Nanobody substitutions against an archaeal LysR family regulator

The target is a LysR family transcriptional regulator from Archaea, possibly a single domain of it. Its site is a helical surface on which acidic and basic side chains accompany a few hydrophobic ones.

Target sequence: MKLKPKFKLWLEMDGKPIIGEGKADLLMEIYETGSLSAAARNLNISYRHAHEMVSELNERCGMEIIATEVGGASGGGTRLTKKGRKLVESYLAMKDGLENWLESQTI

Starting nanobody: QVQLVETGGGLVQPGGSLRLSCAASGFTGIVLAMGWARQVPGKGLEWVSYIYLEGTTYYQDSVKGRFTISRDNAKSTVYLQMNSLKPEDTAVYYCATYEYNVRTREKKISWGQGTQVTVSS

Computed backbone of the complex, before any changes:
Amino acid sequence: MKLKPKFKLWLEMDGKPIIGEGKADLLMEIYETGSLSAAARNLNISYRHAHEMVSELNERCGMEIIATEVGGASGGGTRLTKKGRKLVESYLAMKDGLENWLESQTI
Amino acid sequence: QVQLVETGGGLVQPGGSLRLSCAASGFTGIVLAMGWARQVPGKGLEWVSYIYLEGTTYYQDSVKGRFTISRDNAKSTVYLQMNSLKPEDTAVYYCATYEYNVRTREKKISWGQGTQVTVSS
């Protein structure tokens, strides 16, 4: 019987969860699409749920991780701030490091 | 098809410096990270350093303080400044790119052909 270890990773600040796999996926979809509604559709979650995740992220971080641009003729959009891009990058980099370590282990 | 063009290898005396450069093209996903691995004679392939899109870095302990990685996102180019080179740094250095596909959540690592770095008196 061959077992392969897995893990779940989330980052906390002051004892509060900030970002795990679900929020990281949402941030990457916003990065790619520039649209919260498109990101929600791509992840098969409701727009309301995606909006709540964004609001929670900004509130718990005490800064803008996701910003809404007020549009003119072209309409508005949703984008990661520089801090938002850095946050998801940090999560993915940590996840990659743990995955590489686990791949070097044998059960 | 991803293409990686490496330059900057060569022969150098201990204590010397080299700067490796790698330009990447032909990727289909986000090039989330770029970096360098090396094949030391008699050992397997090992990561040396890599840098993510927004500047997060990794360095192998043996090169910290001596090597500096940087990235020019506009040119899709990664650089490795290697200072205070030691004979133990002798290896074939391979450029690598880490593409991430948001839709499939798959990662793809592409490799260059390698450039020889030799540190010898």

Numbering is sequential along each chain and follows no antibody scheme. Every structure here is predicted, and every verdict on binding is calculated from those models, not measured.

At the start, the binder's CDR1 touches target Y31 and L92, CDR2 gathers around target R85 and E89, and CDR3 reaches target D25, M28, E29, D96 and E99. Each variant is compared with the working design, the best so far.

The first variant is G55D+V102T. In CDR2, the G55 backbone hydrogen-bonds to target E89; in CDR3, V102 rests on target M28 and E29. The calculation favors the pair, which enters the working design. D55 forms a salt bridge with target R85, while T102 touches target D25 and hydrogen-bonds to E29. Both plausibly suit their charged neighbors, though neither is tested alone.

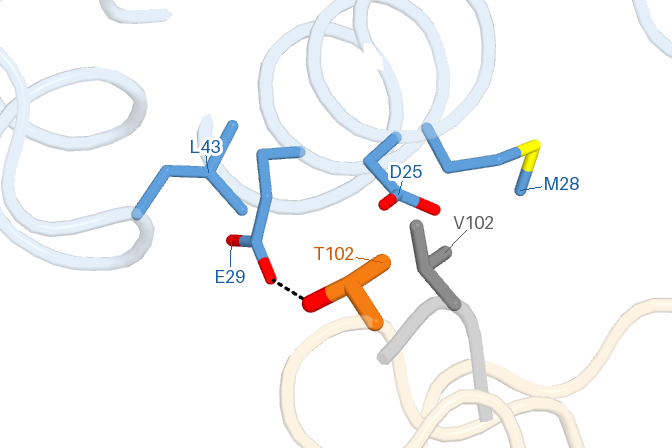
V102T near target D25, M28 and E29, with the old binder laid onto the new pose; the old side chain is gray, the new orange and the target blue. Each close-up shows one of several predicted models, with close polar atoms joined by dashes; the text counts only contacts that most of the models share.

T57I+K107E changes a CDR2 threonine with no steady contact and a CDR3 lysine that forms salt bridges with target D96 and E99. This variant is favored and becomes the working design. I57 has no lasting contact either, and E107 sits near those same acids, where repulsion is expected. Elsewhere, binder Y100 gains packing on target M28, and binder R105 a backbone hydrogen bond to target K95. The loop may settle better, but the substituted residues' own contacts do not explain the gain.

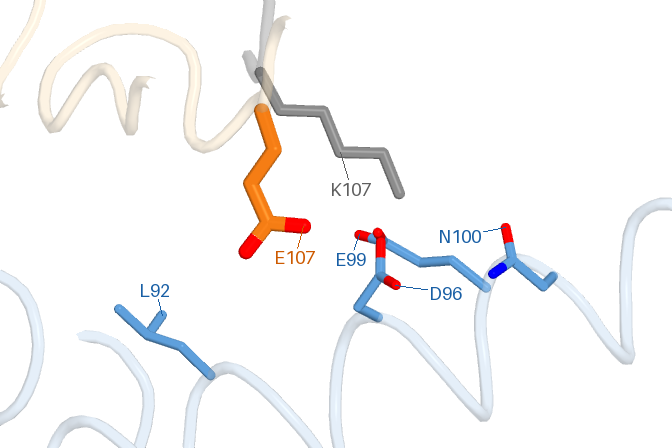
K107E beside target D96 and E99.

In T56P+Y100Q, the CDR2 threonine being replaced hydrogen-bonds to target K86 and E89, and the CDR3 tyrosine bonds to target D25 while covering M28 and L92. The calculation strongly disfavors the variant and finds no reliable pose. Proline may distort CDR2, and glutamine lacks the ring that covers the hydrophobic patch.

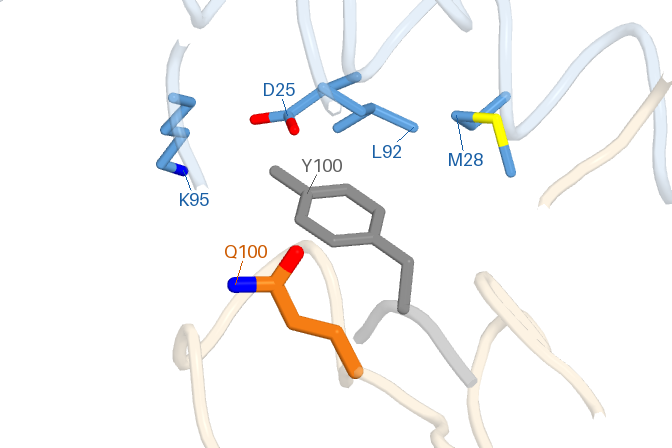
Y100Q with target D25, M28 and L92.

T102V+E107K restores two starting residues, replacing the threonine bonded to target E29 and the glutamate near target D96 and E99. It is disfavored. K107 regains its salt bridges, but V102 cannot bond to E29, and binder Y100 loses its bond to target D25 and its packing on L92. These losses may outweigh the charge pairing.

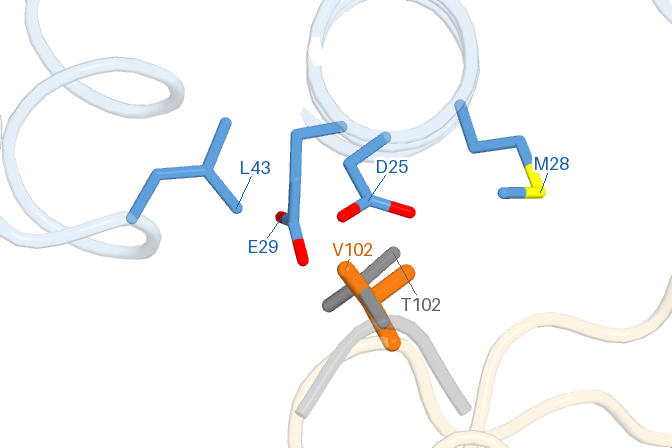
T102V among target D25, M28 and E29.

D55T+T102V alters the binder's partners for target R85 and E29. The result is strongly disfavored, with no dependable pose. Giving up a salt bridge and a hydrogen bond together may loosen both loops.

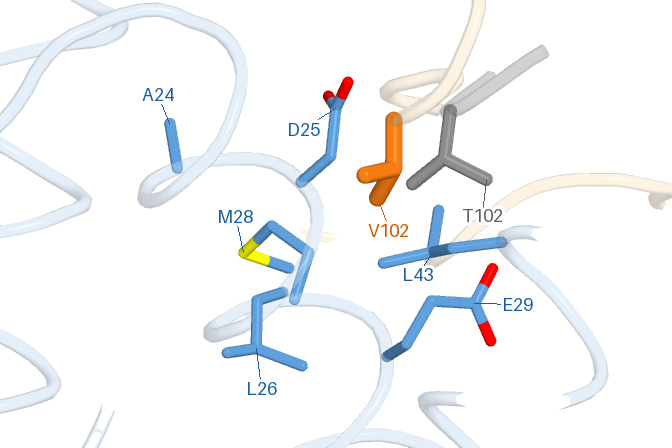
T102V laid onto the earlier pose, near target D25, M28 and E29.

L32I+Y100L changes CDR1 and CDR3 residues that both lie against target M28 and L92. The calculation goes heavily against it and cannot place the binder confidently. Both replacements are hydrophobic, so side-chain shape, or the tyrosine's bond to target D25, probably matters too.

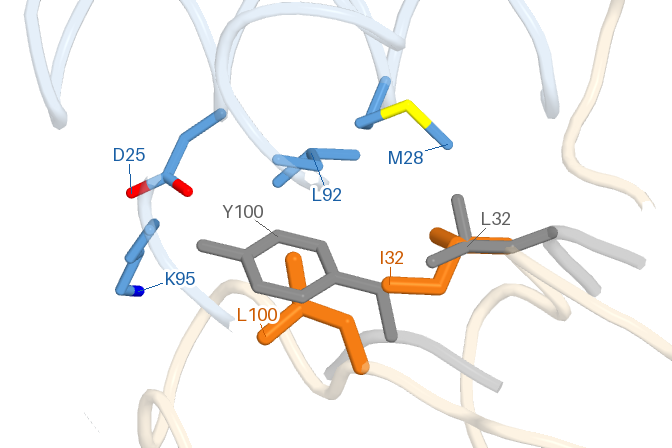
L32I+Y100L with target D25, M28 and L92.

T56G+R105S replaces the threonine bonded to target K86 and E89 and a CDR3 arginine that forms salt bridges with target E21 and D25. Favored by the calculation, both substitutions join the working design. S105 touches target E21, hydrogen-bonds to D25 and keeps the backbone bond to K95. G56 has no steady contact, but binder Y58 gains a hydrogen bond to target K86, and binder E54 a salt bridge to target R85. The smaller residues may let their neighbors fit better.

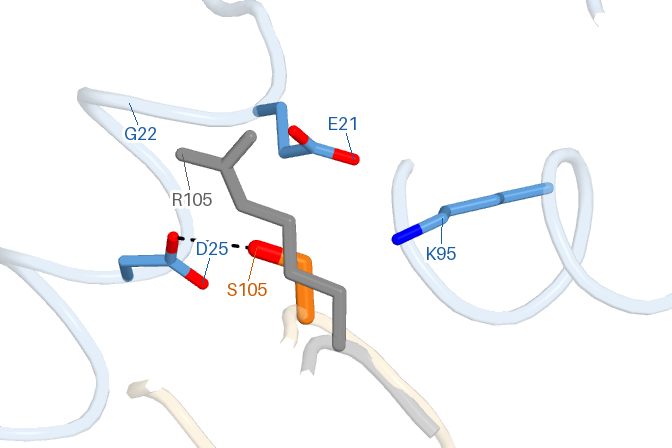
R105S near target E21, D25 and K95.

D55S+Y100M exchanges the aspartate paired with target R85 and the tyrosine on target D25, M28 and L92. It is strongly disfavored, and no trustworthy pose emerges. Serine lacks the charge and methionine lacks the ring and hydroxyl; either loss could be responsible.

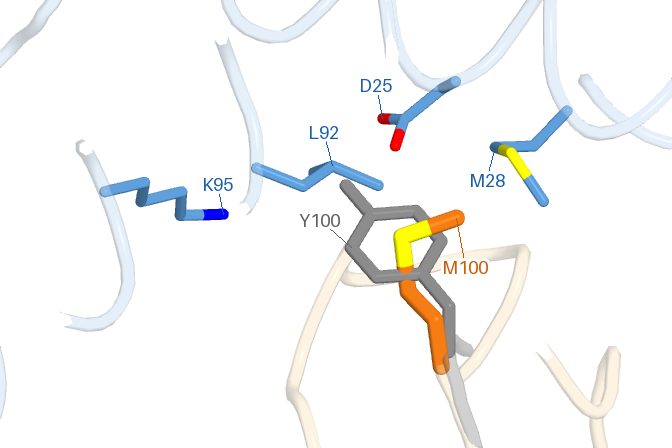
Y100M laid onto the earlier pose, with target D25, M28 and L92.

L53G+Y100F changes that tyrosine along with a CDR2 leucine nestled against target M28, Y31 and R85. The calculation disfavors it by a wide margin, leaving the pose uncertain. Phenylalanine removes only a hydroxyl, but glycine removes an entire packing side chain, so the hydroxyl's importance is not isolated.

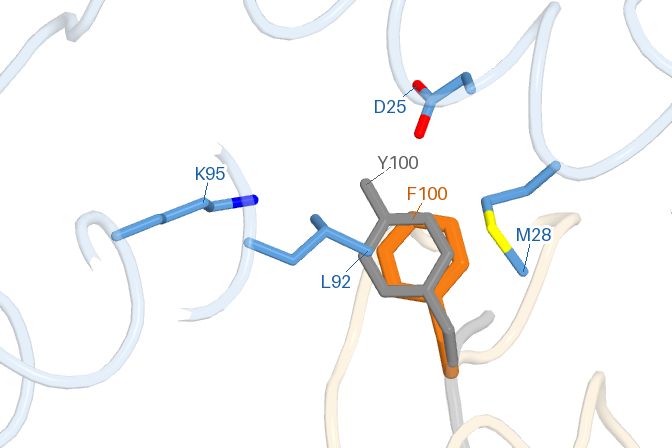
Y100F laid onto the earlier pose, with target D25, M28 and L92.

In Y58P+R103K, the original CDR2 tyrosine hydrogen-bonds to target K86 and E89, and the CDR3 arginine to the backbone of target N42. This pair is disfavored. K103 preserves the backbone bond, whereas P58 has no steady contact and binder E54 loses its bonds to target Y31 and R85. The cost therefore seems to lie in CDR2.

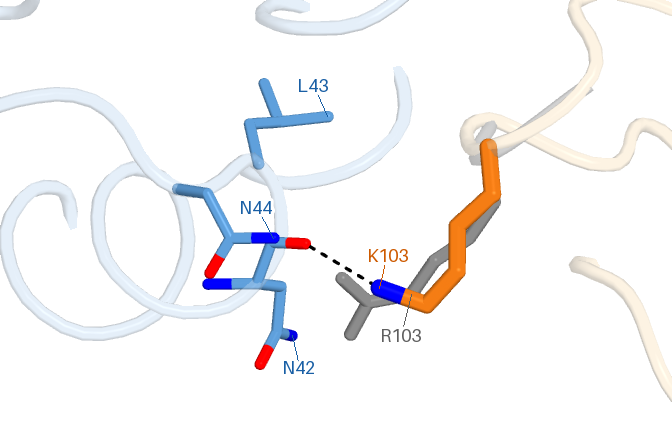
R103K beside target N42, L43 and N44.

D55K+T102V reverses the charge facing target R85 and removes the hydroxyl bonded to target E29. It is strongly disfavored and yields no credible pose. Lysine could repel R85, although variants with neutral threonine or serine here also fare badly.

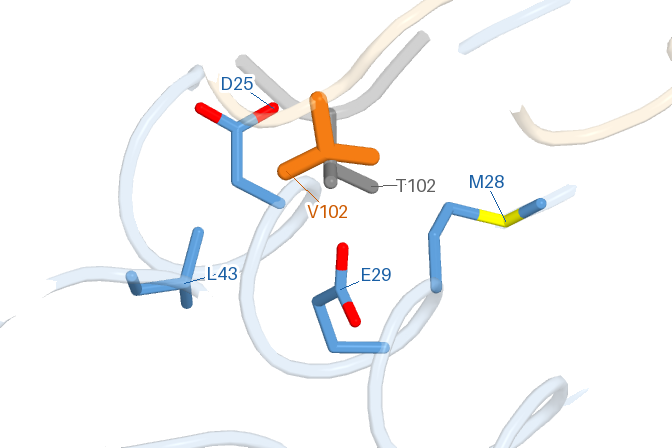
T102V with target D25, M28 and E29.

I30V+Y100V shortens a CDR1 isoleucine lying on target M28, E29 and E32, and replaces the tyrosine spanning target D25, M28 and L92. The calculation strongly disfavors it, without settling on a pose. Two smaller side chains may leave M28 poorly covered.

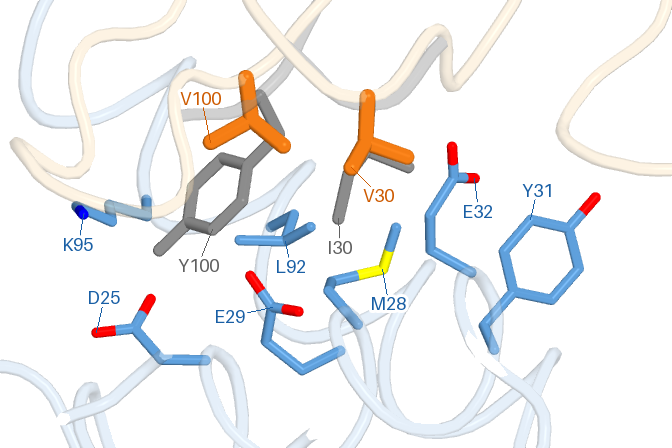
I30V+Y100V laid onto the earlier pose, near target D25, M28, E32 and L92.

I30R+D55Q changes the same isoleucine and the aspartate paired with target R85. The variant is heavily disfavored, and its placement is unreliable. Arginine might seem suited to target E29 and E32, but any attraction apparently fails to offset the altered packing or the missing salt bridge.

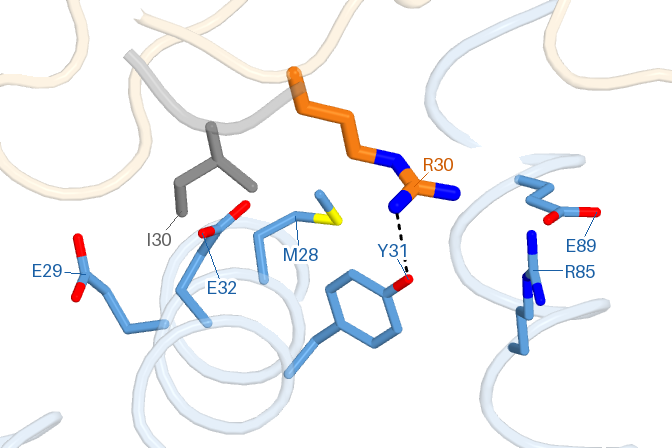
I30R near target M28, E29 and E32.

L53I+Y98S alters the leucine against target M28, Y31 and R85, and a CDR3 tyrosine that only grazes target D96. It is strongly disfavored, with no convincing pose. Isoleucine's branching may fit poorly, or Y98 may support its own loop.

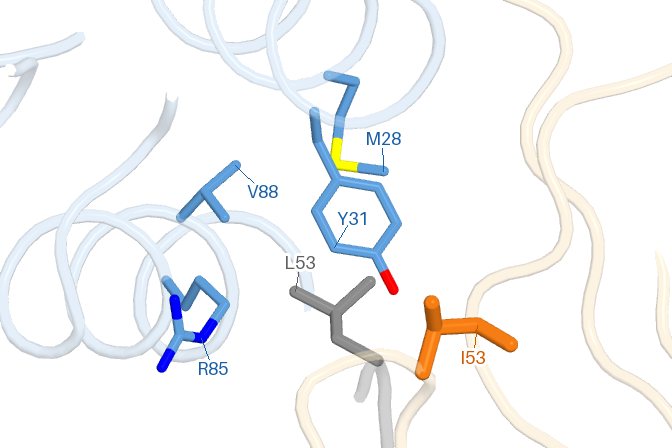
L53I laid onto the earlier pose, with target M28, Y31 and R85.

T102V+E107K now returns in a working design carrying G56 and S105, where T102 bonds to target E29 and E107 touches target D96. This time the calculation disfavors it strongly. The salt bridges to target D96 and E99 reappear, but binder Y100 loses packing on target D25 and M28, and binder I30 on target E29. Again, a poorer seat for Y100 may outweigh the charge pairing.

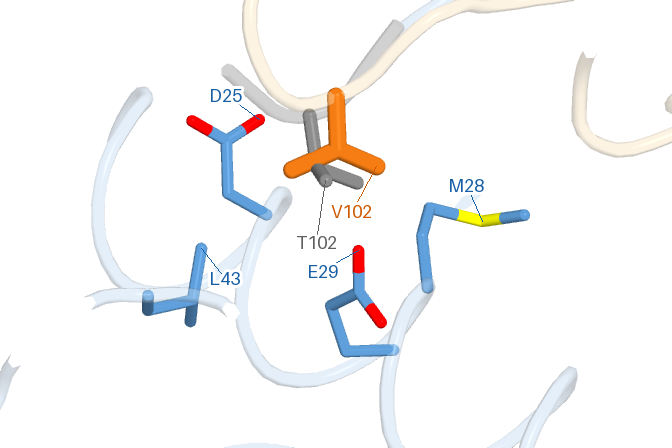
T102V beside target D25, M28 and E29.

Y52F+Y100L replaces a CDR2 tyrosine resting on target E89 and the CDR3 tyrosine on target D25, M28 and L92. The pair is strongly disfavored and has no secure pose. Every variant lacking Y100 behaves this way, which points to that substitution without clearing Y52F.

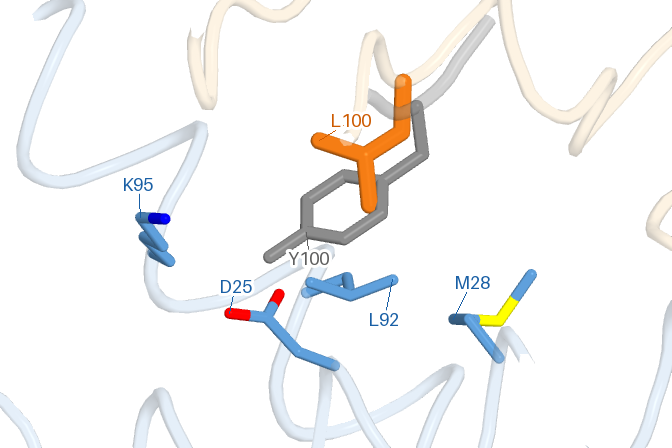
Y100L laid onto the earlier pose, with target D25, M28 and L92.

The best design overall carries G55D+T56G+T57I+V102T+R105S+K107E. The calculation strongly favors it over the start, although its predicted interface is only moderately confident.

Final sequence: QVQLVETGGGLVQPGGSLRLSCAASGFTGIVLAMGWARQVPGKGLEWVSYIYLEDGIYYQDSVKGRFTISRDNAKSTVYLQMNSLKPEDTAVYYCATYEYNTRTSEEKISWGQGTQVTVSS

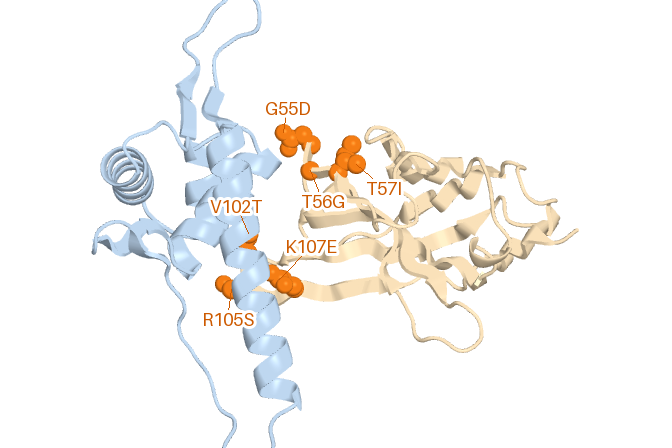
The final complex, with the target pale blue, the binder pale orange and side chains that differ from the start as orange spheres.

The predictions favor a binder that covers target M28, Y31 and L92 with well-fitted hydrophobic side chains: I30, L32, L53 and Y100, the last also hydrogen-bonding to target D25. Around this core, they favor acidic E54 and D55 facing target R85, Y58 bonding to target K86 and E89, and small hydroxyl-bearing T102 and S105 facing target E29 and D25.

They disfavor variants that replace Y100 or D55, shrink or reshape the hydrophobic core, or put proline at binder position 56 or 58. Salt bridges alone are a poor guide, since favored variants give them up at binder positions 105 and 107. Because every substitution comes with a partner, each preference for a single position remains an inference.